The target is thioredoxin from Tumebacillus.

Target sequence: MKQATEQNFATLIEHGVVLADFHASWCPPCSNQLEVLTQIEQETADFLTLIRVDIDHCGQLVHKYGLLSVPTLLLFQEGRVVERIVGVQSKKVLLELITPYLL

Starting nanobody, numbered sequentially: QVQLVESGGGSVQAGGSLRLSCAASGNVDSLYNMGWFRQGPGKEREGVASIILVVDTPYYTDSVKGRFTISQDNAKNTIYLQMNSLKPEDTAMYFCAGSSRLVIPGIDVSQFDYWGRGTQVTVSS

Predicted complex (target, then binder):
């Protein structure tokens, strides 16, 4: 799962379906979400691109997308935010939200 | 690992109906797609119908559209194949299959990792 920077984020989300995991090292629930996202990456294969964003190193992105808490997932389709998912979510809930965009 | 157990096969006359069931057990949370495949005498195994479980989206091969319906019961980790207007050419061993990965279109044999033992369907004229 690729780690984004403020410099490459726009390029990473530009095309296709991209799920961005906004997290921090001081966020214990973020580890639980990462376990789920690792399974989703394997199961969605080439249909979904997953990236991680460390909010402590990406303050401009936190401001740009109005992030109020971590973990927060943003789903991009062709560079536009199509879903915002706040807090830890189960694999089933995430796949229900994401799968329609992959079809 | 995932185990798949089919049931509901049998013999019927042309025009009849059968309902197949496939119960999944084991690591069922890893399943993204499930489906039905069949192998007739002297033929290669072919896809019949499949379903993307999390969004309940079915796919059918052309020869069964309008006659067969795939469905699921999430609470029982079971999929069904309702087969109506059966023809002698539907005679085959029917296999339940599963994949831990998203498969589009959902009837490619090479994309499915888990297989049941099969249940025989025989349609006499």
């Amino acid at each position: 799962m690729k780690q984004a920077t403020e410099q490459n984020f726009a390029t990473l989300i530009e095309h296709g379906v991209v799920l961005a995991d906004f997290h921090a090292s001081w966020c214990p629930p973020c580890s639980n979400q990462l376990e789920v996202l690792t399974q989703i990456e394997q199961e969605t294969a080439d249909f979904l691109t997953l990236i991680r964003v460390d909010i402590d190193h990406c303050g401009q992105l936190v401001h740009k997308y109005g992030l109020l808490s971590v973990p927060t997932l943003l789903l991009f389709q062709e560079g536009r935010v199509v879903e915002r998912i706040v807090g830890v979510q189960s694999k089933k809930v995430l796949l229900e939200l994401i799968t329609p965009y992959l079809l | 690992q995932v185990q798949l157990v089919e049931s509901g096969g049998g013999s019927v006359q042309a025009g009849g109906s059968l309902r197949l069931s496939c119960a999944a057990s084991g690591n069922v949370d890893s399943l993204y797609n499930m489906g039905w495949f069949r192998q007739g005498p002297g033929k290669e195994r072919e896809g019949v119908a499949s379903i993307i479980l999390v969004v309940d989206t079915p796919y059918y091969t052309d020869s069964v559209k309008g006659r067969f319906t795939i469905s699921q019961d999430n609470a029982k980790n079971t999929i069904y194949l309702q087969m109506n207007s059966l023809k002698p050419e539907d005679t085959a061993m029917y296999f339940c299959a599963g994949s831990s990965r998203l498969v589009i279109p959902g009837i490619d044999v090479s994309q499915f990792d888990y297989w049941g033992r099969g249940t025989q369907v025989t349609v006499s004229s």

All structures and outcomes here come from computation, not measurement.

## Step 1: Positions 32, 101 and 104

True or false: Y32→R, R101→Y and I104→V would cost the binder some binding.

Result: True, with a large predicted loss. In the starting design, our template, Y32 rests against target E43, T44 and L95 and hydrogen-bonds to T99, while I104 meets target F47 and L103. The variant has no reliable pose, so the damage cannot be traced.

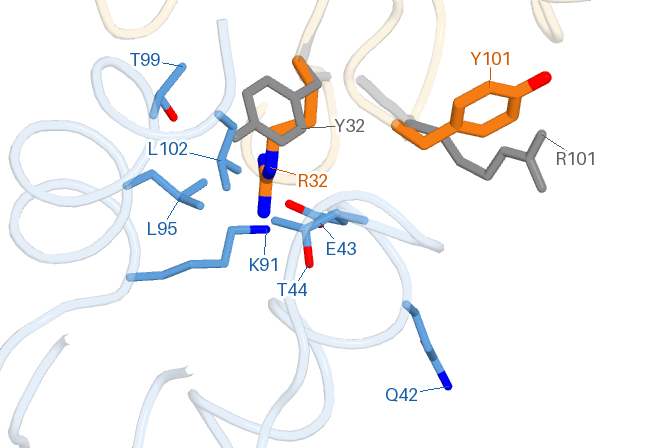
Y32→R and R101→Y overlaid on the template's pose near target E43 and T99, with old side chains gray, new ones orange and target residues blue. Here and below, any dashes link polar atoms that lie close in one sampled model; the discussion ignores those that don't recur across predictions.

## Step 2: Positions 57 and 102

Rate T57→G with L102→K as a change to binding.

Result: Very harmful, most likely; the model cannot place this variant confidently. The template's L102, in CDR3, forms a backbone hydrogen bond with target E43 and nestles against target F47 and L102. Lysine's charge may suit those oily neighbours poorly.

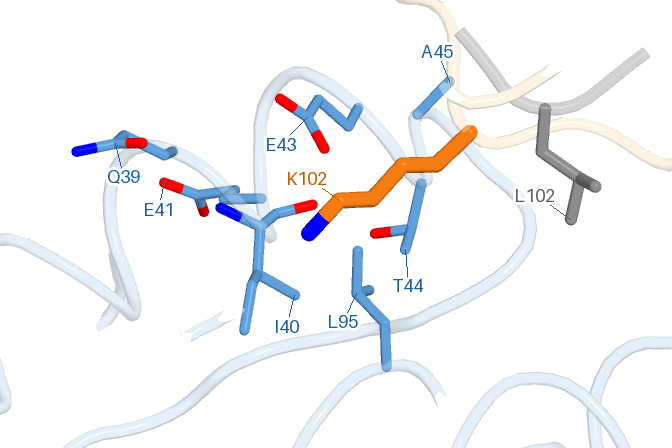
L102→K overlaid on the template's pose near target E43, T44 and L95.

## Step 3: Positions 30 and 54

What is the verdict on S30→W with V54→N: tighter, looser or the same?

Result: Much looser, as predicted, with no dependable pose. Binder S30 only grazes the target, but V54 in CDR2 lies against target L95, E96 and T99. Polar asparagine could spoil that fit, as could tryptophan's bulk at the edge.

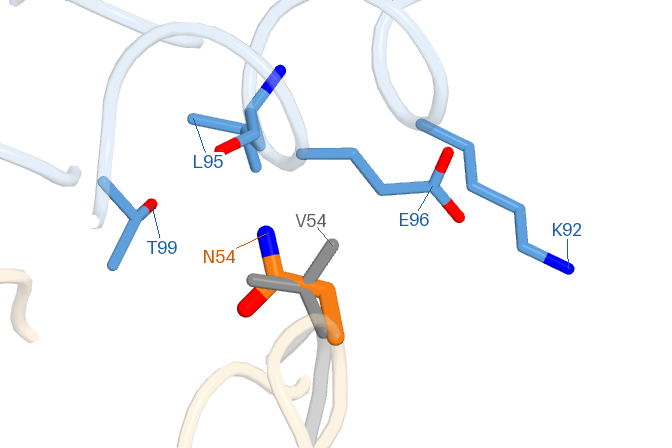
V54→N overlaid on the template's pose near target L95, E96 and T99.

## Step 4: Positions 54, 57 and 102

Does the binder bind better with V54→R, T57→W and L102→E?

Result: No, it is predicted to be far worse, and its placement is uncertain. Two hydrophobic contact residues become charged, and the new glutamate may also be repelled by target E43.

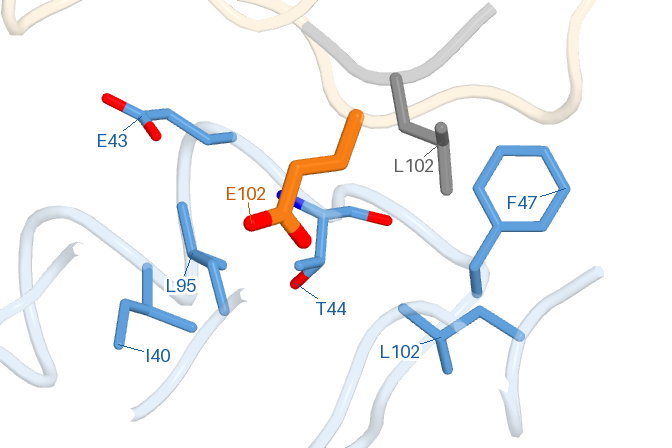
L102→E overlaid on the template's pose near target E43 and F47.

## Step 5: Positions 30 and 32

True or false: S30→K with Y32→Q would weaken binding.

Result: True, predicted binding falls sharply. The binder gives up the ring that meets target T44 and L95, and adds a lysine near both E43 and K91. Without a trustworthy pose, neither mutation can be singled out.

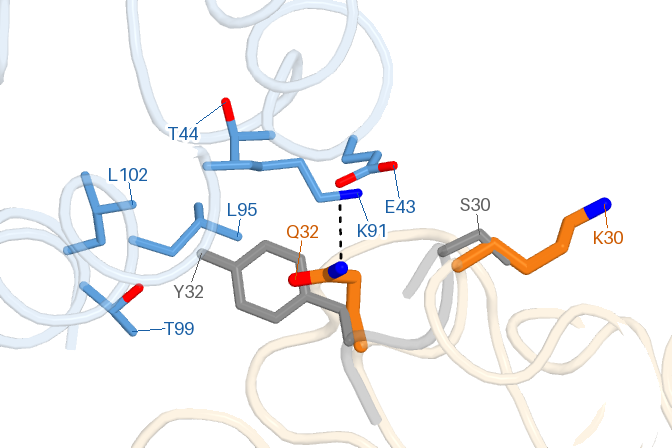
Y32→Q and S30→K near target E43, K91 and L95.

## Step 6: Positions 100 and 102

How do S100→Y and L102→N rate?

Result: Very harmful, most likely, with no convincing pose. Asparagine offers target F47 less nonpolar surface than leucine does, and tyrosine adds bulk where serine only brushes target E43.

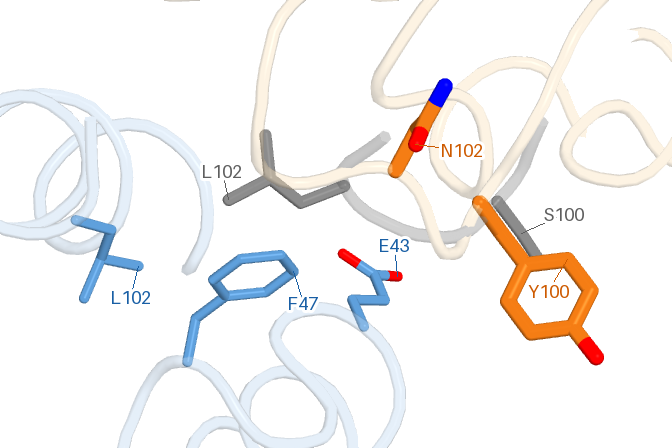
L102→N and S100→Y overlaid on the template's pose near target E43 and F47.

## Step 7: Positions 32 and 99

Tighter, looser or the same with Y32→N and S99→A?

Result: Tighter, by prediction, and this becomes the template. Binder N32 trades tyrosine's packing and its bond to target T99 for a hydrogen bond to E43. Binder L102 gains target T44 and releases target L102, which I104 picks up.

A short amide may reach E43 while letting CDR3 settle, something the longer arginine and glutamine might not allow. Binder position 99 makes no lasting contact either way, but could contribute indirectly.

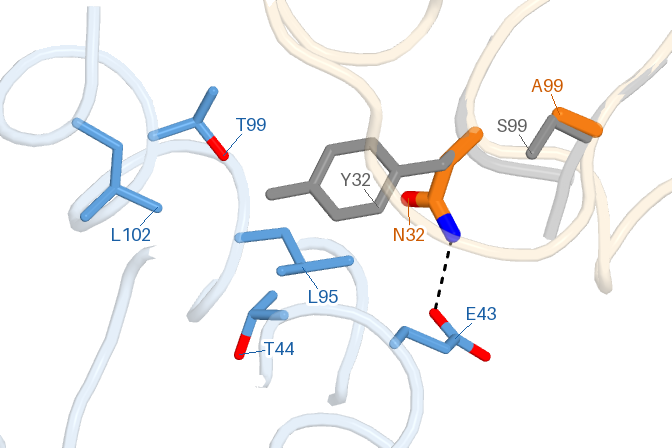
Y32→N and S99→A near target E43, T44 and L95.

## Step 8: Positions 59 and 100

Do Y59→F and S100→N improve binding?

Result: No, predicted binding is about the same, so the template stands. Before and after, binder position 59 only skims target L103 and position 100 skims E43, which probably explains the tolerance.

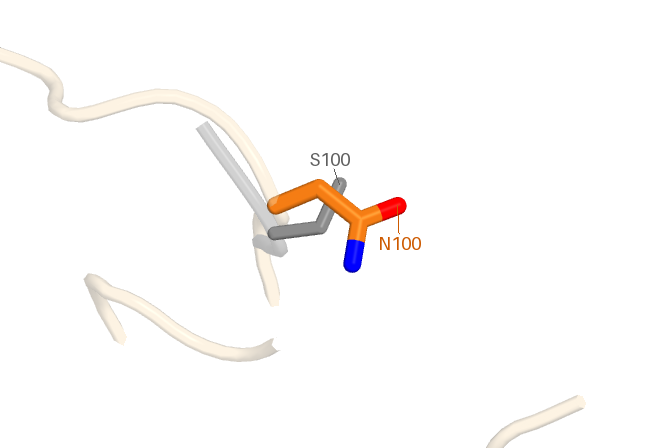
S100→N, with no target residue close enough to draw.

## Step 9: Positions 101 and 104

True or false: R101→K with I104→V would cost some binding.

Result: True, binding is predicted to drop. One carbon shorter than isoleucine, binder V104 keeps target F47 and L103 but loses L102. That seems the likelier cause, since position 101 stays peripheral, though the mutations are not separated.

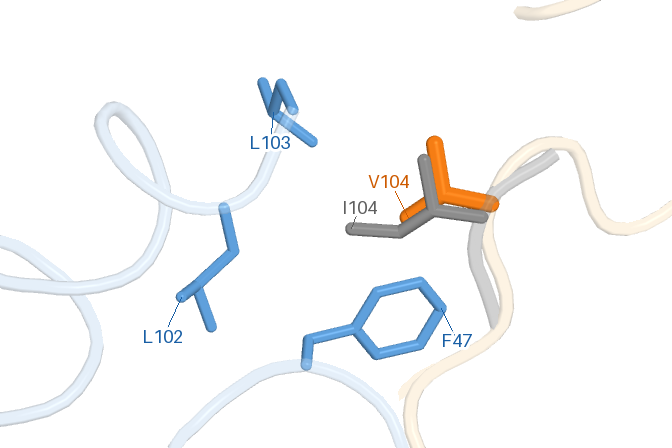
I104→V beside target F47, L102 and L103.

## Step 10: Positions 52, 54 and 55

Rate the CDR2 trio I52→V, V54→L and V55→A.

Result: Very harmful, most likely, leaving no credible pose. The template's V54 sits on target L95 and E96, and V55 on T99 and P100. All three replacements are hydrophobic, suggesting that shape matters here too.

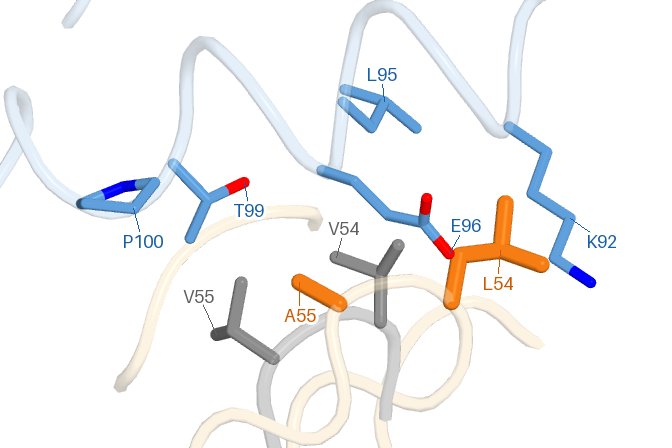
V54→L and V55→A near target L95, E96, T99 and P100.

## Step 11: Positions 105, 106 and 108

What is the verdict on P105→R, G106→S and D108→R?

Result: Much tighter, in the prediction, making this the new template. None of the old residues holds the target steadily. Now binder R105 hydrogen-bonds to the backbone of target L102 and L103, and T57 gains contact with L103.

Arginine's long reach and hydrogen-bond donors suit exposed carbonyls at the target's C-terminus. Binder S106 and R108 make no lasting contact, but may help through loop shape or charge.

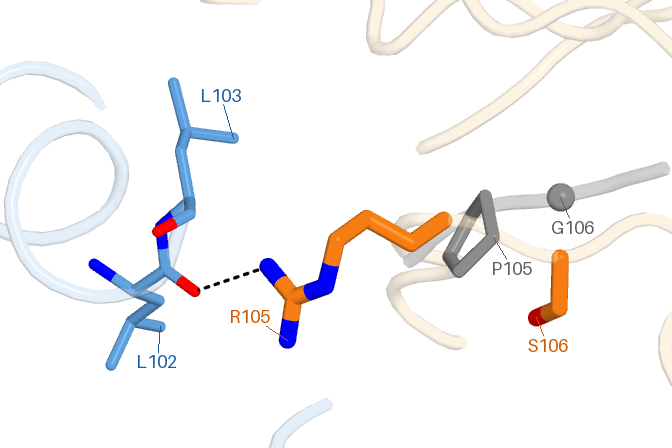
P105→R and G106→S beside target L102 and L103.

## Step 12: Positions 55, 100 and 105

Is binding better with V55→L, S100→H and R105→V?

Result: No, it is predicted to be far worse. Binder L55 extends from target T99 to P100 and L103, and binder L102 picks up F47, while H100 stays marginal. However, V105 cannot make arginine's hydrogen bonds, V54 loses target L95 and T57 loses L103. The added packing apparently cannot compensate.

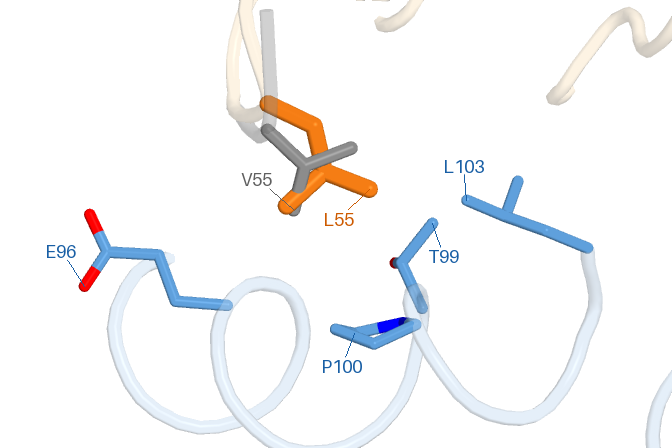
V55→L near target T99, P100 and L103.

## Step 13: Positions 32, 55 and 105

True or false: N32→Y, V55→I and R105→P would weaken binding.

Result: True, the predicted loss is large and the pose unreliable. Two reversions remove the side chains that bond to target E43 and the C-terminal backbone, while isoleucine enlarges the residue facing T99.

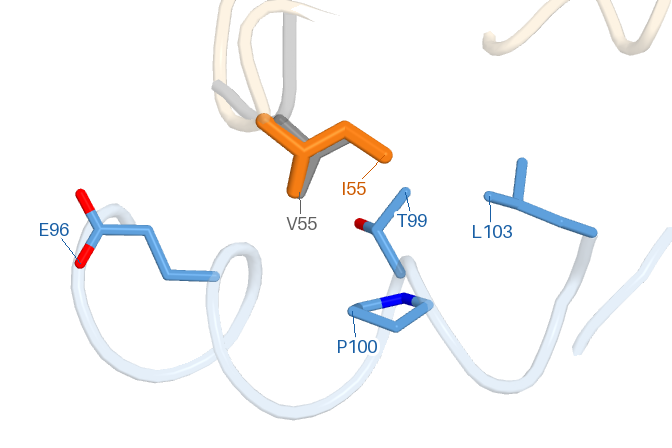
V55→I near target T99, P100 and L103.

## Step 14: Positions 54, 57 and 102

How do V54→L, T57→H and L102→W rate?

Result: Very harmful, most likely, with no settled pose. The template's residues here meet target L95 and E96, L103, and E43 and T44, respectively. Enlarging all three may overcrowd the interface.

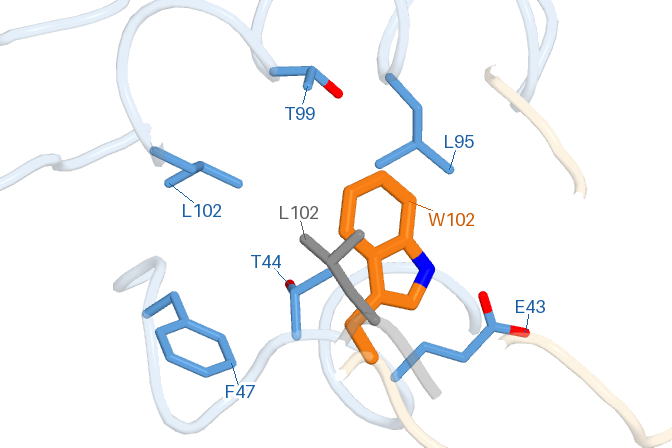
L102→W near target E43, T44 and F47.

## Step 15: Positions 55, 102 and 105

Tighter, looser or the same with V55→Q, L102→H and R105→Y?

Result: Much looser, the model predicts, and it finds no clear pose. The binder's contacts with target T99 and T44 become more polar, and tyrosine probably cannot reproduce arginine's backbone bonds.

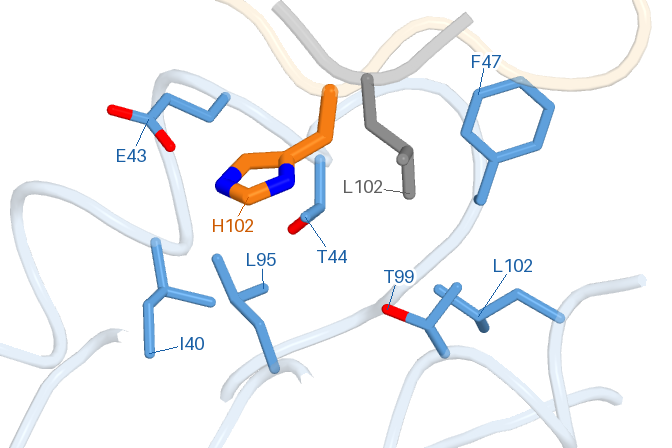
L102→H overlaid on the template's pose near target E43, T44 and F47.

## Step 16: Positions 100, 111 and 113

Does the binder do better with S100→T, Q111→E and D113→N?

Result: No, about the same by prediction, so the template stays. Binder T100 grazes target E43 just as serine does, and positions 111 and 113 still make no steady contact.

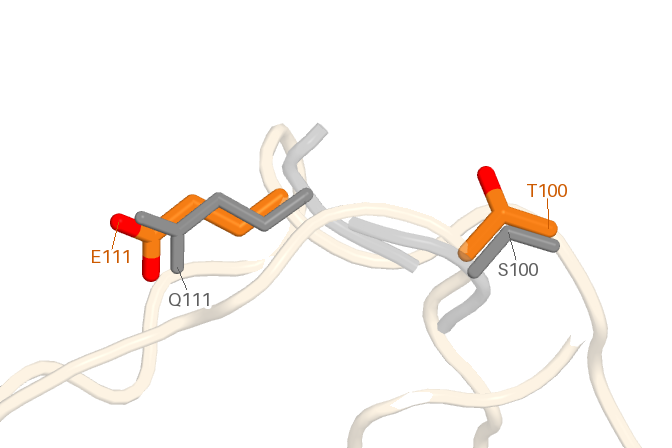
S100→T and Q111→E, with no target residue close enough to draw.

## What this target wants

The best design comes from step 11 and carries Y32→N, S99→A, P105→R, G106→S and D108→R. It has a confidently modelled interface and is predicted to bind far better than the start.

Final sequence: QVQLVESGGGSVQAGGSLRLSCAASGNVDSLNNMGWFRQGPGKEREGVASIILVVDTPYYTDSVKGRFTISQDNAKNTIYLQMNSLKPEDTAMYFCAGASRLVIRSIRVSQFDYWGRGTQVTVSS

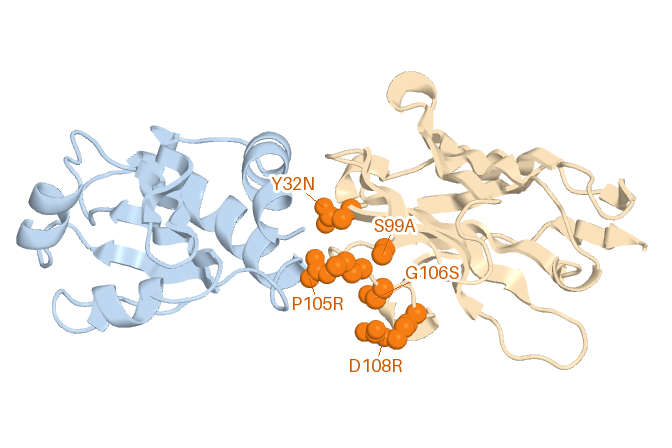
The final complex, with the target pale blue, the binder pale orange and side chains that differ from the start as orange spheres.

The predictions favor aliphatic packing flanked by hydrogen bonds. On the binder, that means compact valines at 54 and 55 against target L95, E96 and T99, with T57 against L103. Leucine at 102 meets target T44 and bonds to E43 backbone to backbone, while isoleucine at 104 spans target F47, L102 and L103. The favored polar anchors are a short amide at 32 for target E43 and arginine at 105 for the C-terminal backbone.

Binder positions 59, 100, 111 and 113 appear to tolerate modest swaps. The predictions argue against charged, polar or bulky replacements at 54 and 102, resizing 55, shortening 104 and giving up R105. Each of those changes comes with other mutations, so its individual cost remains an inference.